User: The target is the Gnk2-homologous domain of Arabidopsis thaliana cysteine-rich repeat secretory protein 1.

Target sequence: DQGPFVTWTSYDTTLYQFYFINTVEYRMDRLIQEAYSSSSYFAEETYHVSYLGEVYDLNGLVQCTPDLNQYDCYRCLKSAYNETKDCCYGKRFALVYSSNCMLTYKATFL

Starting antibody Fv, numbered sequentially along each chain: VH: EVQLVQSGAEVKKPGSSVKVSCKASGGTSKTYRISWVRQAPGQGLEWMGGIYPFFDTANYAQKFQGRVTITADESTSTAYMELSSLRSEDTAVYYCARDDLSRSPGFIWGQGTLVTVSS VL: NFMLTQPHSVSESPGKTVTISCTRSSGSIGGGYVYWYQQRPGSAPTTVIYRNSKRPSGVPDRFSGSIDSSSNSASLTISGLKTEDEADYYCQSFDARTQRFVFGGGTKLTVL

Predicted structure:
């Protein structure tokens, strides 16, 4: 049971939205895979982006509660990521969480 | 595990401002929310606003919009609530409360800070 | 914004069960998580139920929470009442869309 997701996002977008969205998808998918296969159910990274003059750090963080099995953790995080497509498309940061998992990314411009 | 310690009681004159601090010890999450809640003597709990320090973004109850500013300093694990244009009706105990989102066992409350507004 | 309505007071004898209601005035009760807080005189509130029905560590299992879409309300149920349960109880709901919390007016529980 996922429960309802809580979402929080920025008002601002990136300049090159398609590049940003694709980067987020790639990095969050890797973090999700790292998290559900680890004993901590936690993964984070800072990923440096430089594209056509736009320079930022993309912080990603995903986590599941320890009571989930691996598949439930994976599915919770994938569902949370899918929620970002509804709430937070192209926005500079997104936070999506439920009682079972949390997924966030944040672009910090340099 | 997480404990919240607030700054001490304050006595203020009408028209002035007060800034209350809330320092967290423990906790390792970057993504949490700090809320500010007040309670006037003999009254219930009233949510004023909150902040996600990692995103440095806050929101406020409509009643307090324009008079309250909530900020956070992640380097010191401290959140602040500043209430301006004080009136006698602002006399209350002001609490901070932390919510670690998915991992939180609910709000963890600070001890409260009494702010008295009197002429 | 919506309001949360609680009974002003409830009372019951030790060993019995009490239920405190929390009714949402507009929008669905399921549209936001419900939290319950206990507050004794002179003390900060403490959380007894979070996210509708979950108990923090250290809260006895005689405390339970539920939501009911048909009455658009949440309930805090305390079974096996003890005199130390005498306190004020507040519900709170969260509007995920606006990121705003709303507190109920509070219920004074007296254990006779």

Expert: All structures and effects on binding here are model predictions, with no assay behind them.

User: What does heavy-chain T31V + L101F + light-chain Q99K do in the first round?

Expert: It gives a large predicted gain and becomes the template. In CDR-H1, Val31 keeps threonine's contact with target Met102 and adds Leu61, a nonpolar pair that suits valine. In CDR-H3, Phe101 trades target Leu95 for Gln63 and Cys101. Light-chain Lys99 keeps the hydrogen bond to the target's Thr7 backbone and adds contact with Val6. The binder also shifts, and no substitution can be credited alone.

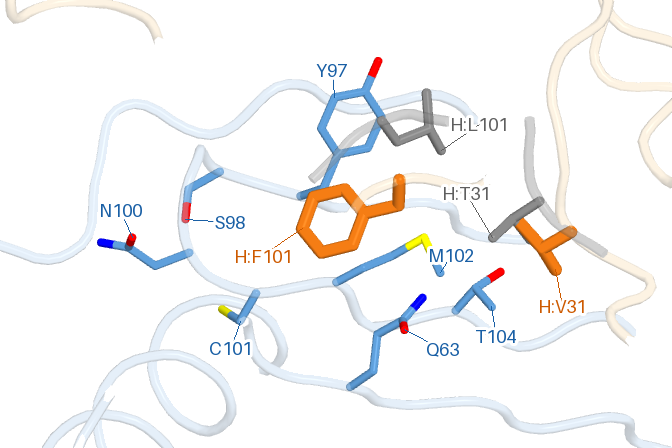
Heavy-chain T31V + L101F near target Gln63, Tyr97 and Met102, with old side chains gray, new ones orange and target residues blue. Dashes in these pictures mark polar contacts in a single prediction; the text goes by what most predictions agree on, which may be fewer bonds.

User: What about heavy-chain R33I + D56G?

Expert: The calculation strongly disfavors it. Heavy-chain Ile33 rests against target Trp8 and Tyr97 but cannot make arginine's hydrogen bond to Tyr97. Position 56 has no stable target contact either way, so the lost bond is the likelier cause, though glycine could also loosen its loop.

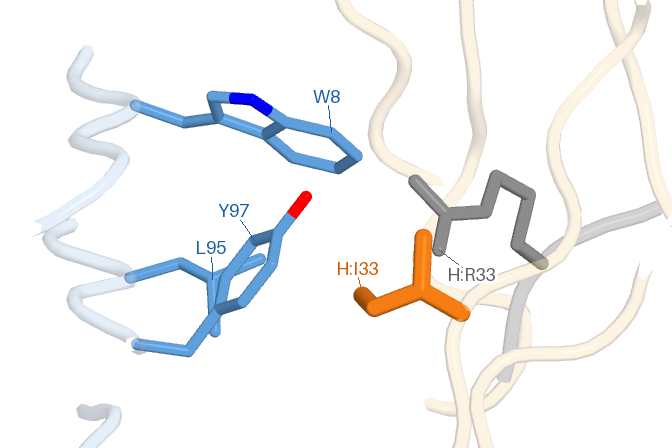
Heavy-chain R33I beside target Trp8, Leu95 and Tyr97.

User: How does heavy-chain T57N + S102L + R103L fare?

Expert: The modelled interaction gets weaker. Heavy-chain Asn57 stays on target Trp8, Leu102 extends its contacts from target Thr65 to Ser99, Asn100 and Cys101, and position 103 moves from target Phe42 to Gln63. Heavy-chain Phe101 loses that same glutamine, so the leucines may disturb the loop's fit against this largely polar patch.

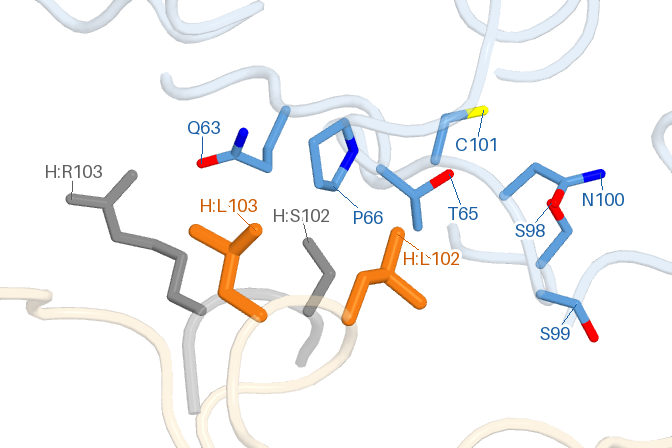
Heavy-chain S102L + R103L near target Gln63, Thr65 and Ser99.

User: And heavy-chain K30R + light-chain G32S?

Expert: This is a slight predicted gain, and both substitutions join the template. Heavy-chain Arg30 only grazes target Asn59, where lysine made a hydrogen bond, and light-chain position 32 hardly reaches target Ser99 before or after. These contacts do not explain the gain.

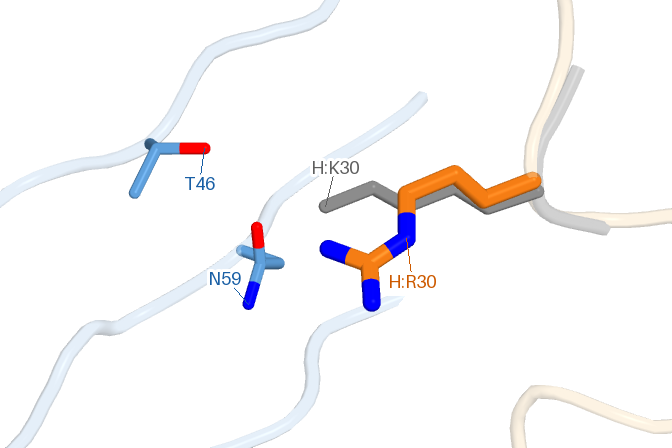
Heavy-chain K30R with target Thr46 and Asn59.

User: What happens with light-chain K99E?

Expert: The modelled interaction becomes much weaker. In CDR-L3, Lys99 lies against target Val6 and Trp8 and hydrogen-bonds to the Thr7 backbone. Glutamate keeps only Trp8, and the binder moves. Since this substitution comes alone, it suggests that the site prefers a long, positive hydrogen-bond donor to a carboxylate.

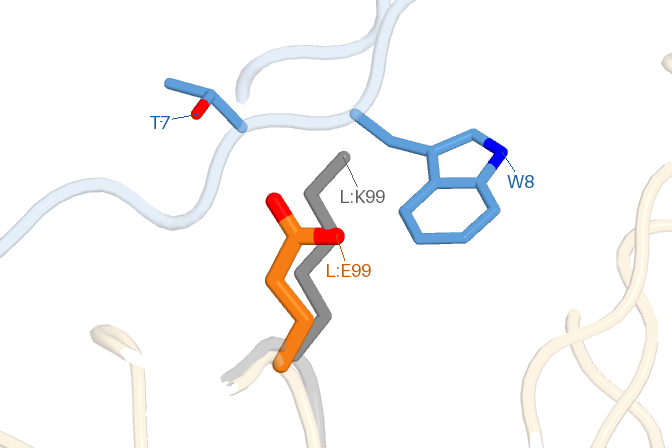
Light-chain K99E by target Thr7 and Trp8, with the old binder overlaid on the new pose.

User: What does light-chain Y33D + K99D give?

Expert: A large predicted loss. Light-chain Asp33 gives up tyrosine's packing against target Ser99 and its hydrogen bond to Asn100. Light-chain Asp99 bonds to target Trp8 and Tyr97 but loses the Thr7 backbone. The new bonds apparently cannot offset the lost ring, the added negative charge, or both.

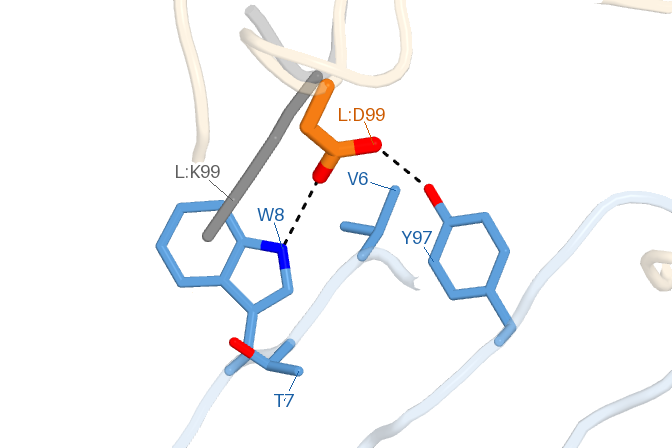
Light-chain K99D among target Val6, Thr7, Trp8 and Tyr97.

User: How about heavy-chain F54E + F101T + S102I?

Expert: It is disfavored by the calculation. In CDR-H2, Glu54 forms a salt bridge with target Lys106 but loses the ring's packing there and on Asn59. Heavy-chain Thr101 exchanges target Gln63, Asn100 and Cys101 for Tyr97, while Ile102 replaces serine's hydrogen bond to target Gln63 with broader packing. Removing two aromatic rings may cost more than the new contacts return.

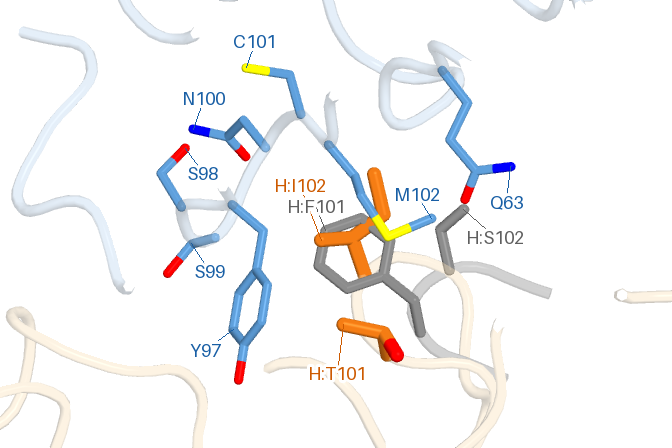
Heavy-chain F101T + S102I near target Gln63, Tyr97 and Met102, with the old binder overlaid on the new pose.

User: What is the effect of heavy-chain R103W?

Expert: Predicted binding is essentially unchanged, so the template keeps arginine. Tryptophan leaves target Phe42 to lie against Gln63, Cys101 and Met102, with a hydrogen bond to Gln63. Meanwhile heavy-chain Phe101 loses target Gln63, Asn100 and Cys101, so one ring may simply take over the other's surface.

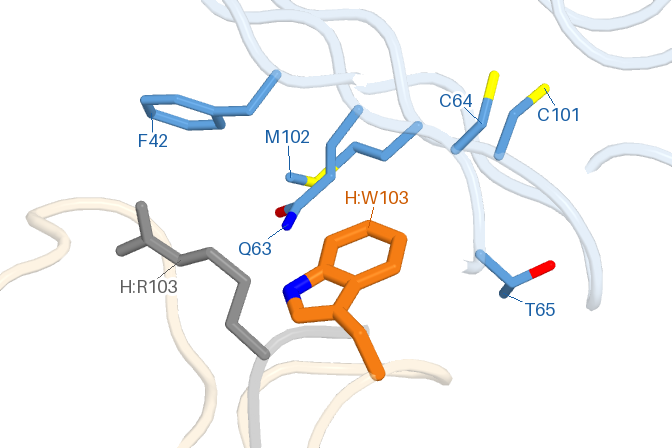
Heavy-chain R103W with target Phe42, Gln63, Cys101 and Met102.

User: And a round with heavy-chain R33V + Y52F + F101L?

Expert: The predicted loss is large. Heavy-chain Arg33 and Tyr52 both hydrogen-bond to target Tyr97, which neither replacement side chain can do. The smaller Leu101 touches target Tyr97 and Met102, and as the binder shifts, heavy-chain Phe54 comes away from target Lys106. Packing seems a poor replacement for those polar contacts, though the three effects cannot be separated.

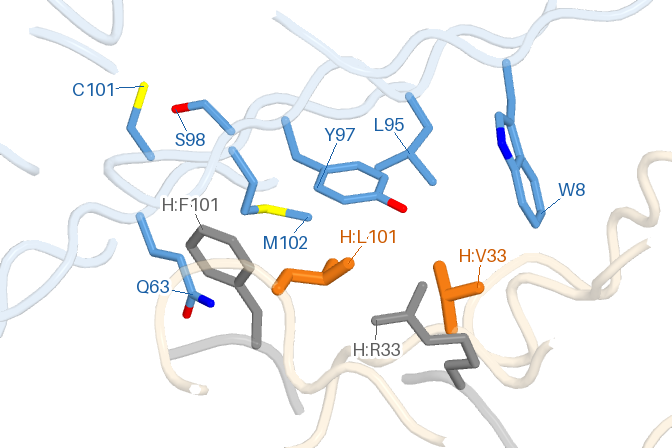
Heavy-chain R33V + F101L near target Trp8, Tyr97 and Met102.

User: What about light-chain R51W?

Expert: The modelled interaction gets stronger, and this variant becomes the template. In CDR-L2, arginine touched target Pro66, whereas tryptophan lies against Tyr97, Ser98 and Ser99. Its broad ring plausibly covers this strand end and loop better. The binder also resettles, restoring a salt bridge from heavy-chain position 30 to target Glu44 and a hydrogen bond from heavy-chain Thr57 to target Trp8.

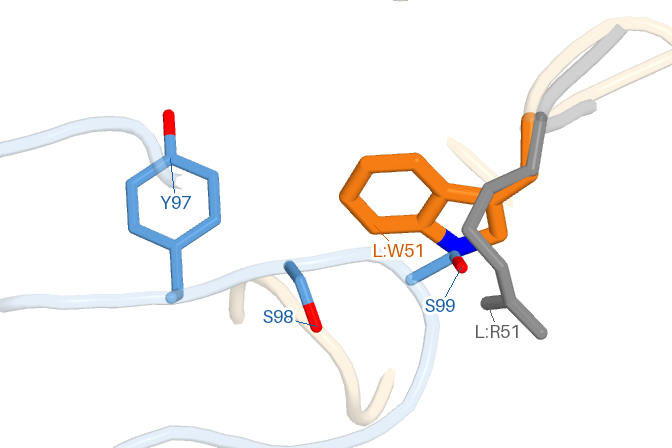
Light-chain R51W beside target Tyr97, Ser98 and Ser99, with the old binder overlaid on the new pose.

User: How does light-chain Y33D + K99E compare with that template?

Expert: It is strongly disfavored by the calculation. Light-chain Tyr33 hydrogen-bonds to the backbone of target Gly3 and Pro4 and covers Ser98 and Ser99, while aspartate merely brushes Val6. Light-chain Glu99 leaves target Thr7 and Trp8 for Ser10, ending up near Asp12, where like charges probably repel.

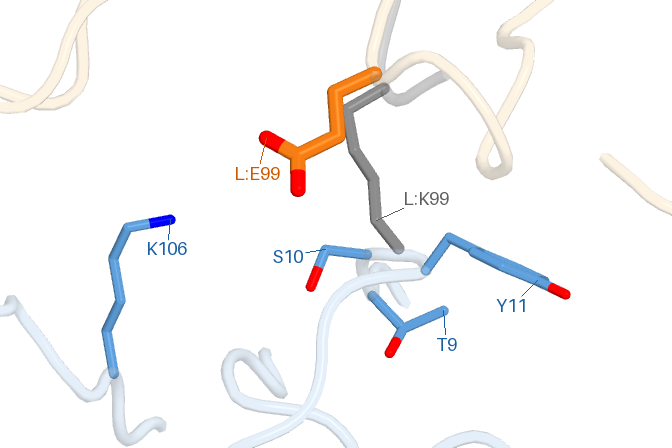
Light-chain K99E near target Thr9, Ser10 and Tyr11, with the old binder overlaid on the new pose.

User: What does heavy-chain F55L do?

Expert: It makes the modelled interaction much weaker. Phenylalanine spans target Trp8, Phe93, Leu95 and Lys106, but leucine reaches only Phe93 and Leu95. The neighboring heavy-chain Phe54 also loses target Asn59 and Lys106. Being hydrophobic seems insufficient here, and the ring's size and flatness probably help seat CDR-H2 on the strands.

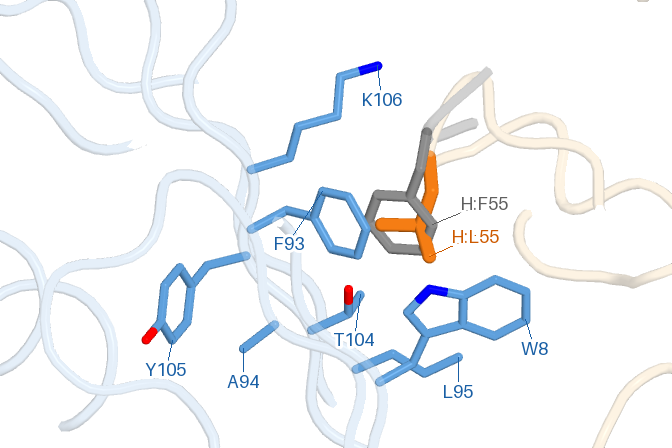
Heavy-chain F55L among target Trp8, Phe93, Leu95 and Lys106.

User: And heavy-chain R33V + light-chain K99D?

Expert: The pair brings a large predicted loss. Heavy-chain Val33 touches target Trp8 but lacks the bond to Tyr97, and light-chain Asp99 bonds to the backbone of target Thr9 in place of Thr7. The binder shifts, consistent with the original residues helping to position it.

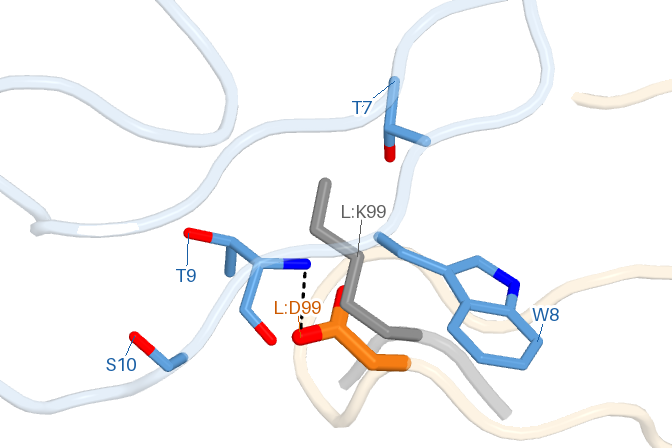
Light-chain K99D by target Thr7, Trp8 and Thr9, with the old binder overlaid on the new pose.

User: What comes of heavy-chain R33F + Y52W + S102V?

Expert: The calculation disfavors it. Heavy-chain Phe33 meets target Trp8 and heavy-chain Trp52 adds contact with target Tyr97, but arginine's hydrogen bond is gone. Heavy-chain Val102 packs more widely than serine while losing the bonds to the backbone of target Ser98 and Cys101. Trading hydrogen bonds for bulk may again be the problem.

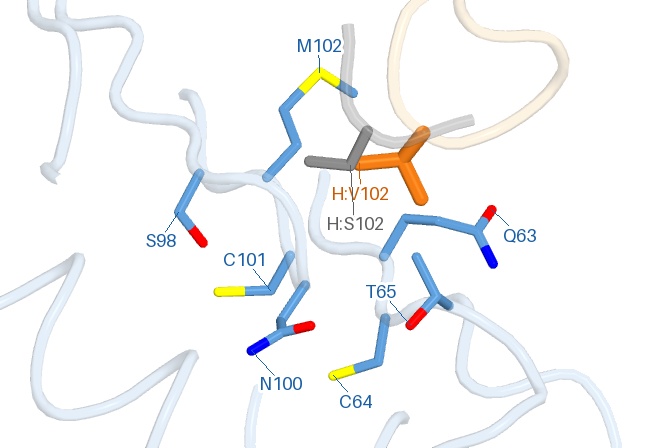
Heavy-chain S102V near target Gln63, Thr65, Ser98 and Cys101.

User: How does heavy-chain V31M + F54V + light-chain K54S fare?

Expert: The modelled interaction weakens sharply. Heavy-chain Met31 adds target Leu61, and light-chain Ser54 loses only glancing contacts. Heavy-chain Val54, however, scarcely reaches target Lys106, giving up the backbone hydrogen bond and the packing there and on Asn59. That looks the likeliest cause, although it is not tested alone.

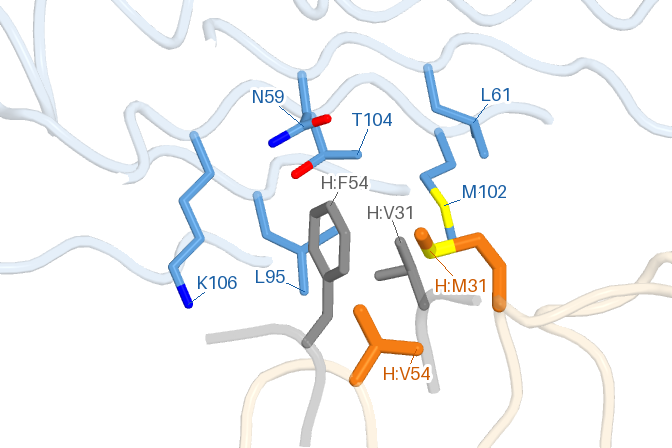
Heavy-chain V31M + F54V with target Asn59, Leu61, Met102 and Lys106.

User: Which design ranks best overall, and what does this target want from a binder?

Expert: The best carries heavy-chain K30R + T31V + L101F and light-chain G32S + R51W + Q99K. It shows a large predicted gain over the start, and its interface is modelled with confidence.

Its sequence is: VH: EVQLVQSGAEVKKPGSSVKVSCKASGGTSRVYRISWVRQAPGQGLEWMGGIYPFFDTANYAQKFQGRVTITADESTSTAYMELSSLRSEDTAVYYCARDDFSRSPGFIWGQGTLVTVSS VL: NFMLTQPHSVSESPGKTVTISCTRSSGSIGGSYVYWYQQRPGSAPTTVIYWNSKRPSGVPDRFSGSIDSSSNSASLTISGLKTEDEADYYCQSFDARTKRFVFGGGTKLTVL

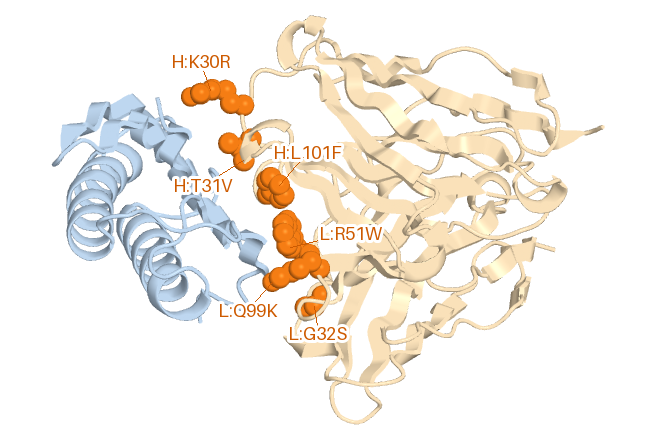
The whole final complex, with the target pale blue, the binder pale orange and side chains that differ from the start as orange spheres.

The predictions favor aromatic cover across the target's strands. The clearest cases, each tested alone, are heavy-chain Phe55 over target Trp8, Phe93, Leu95 and Lys106, and light-chain Trp51 over target Tyr97 to Ser99. Combined substitutions also support heavy-chain Phe54 against target Asn59 and Lys106, and heavy-chain Val31 and Phe101 around target Met102. Heavy-chain Tyr52 and Thr57 add to the cover of target Trp8.

Around that packing, the predictions favor well-placed hydrogen bonds, above all from light-chain Lys99 to target Thr7. With less direct support, they favor keeping heavy-chain Arg33 for target Tyr97, and heavy-chain Ser102 and light-chain Tyr33 for the target's backbone. Heavy-chain position 103 accepts arginine or tryptophan.

They disfavor acidic residues at light-chain position 99, smaller nonaromatic residues at heavy-chain positions 54 and 55, and combinations that put nonpolar side chains at heavy-chain position 33 or 102, even when these touch more of the target.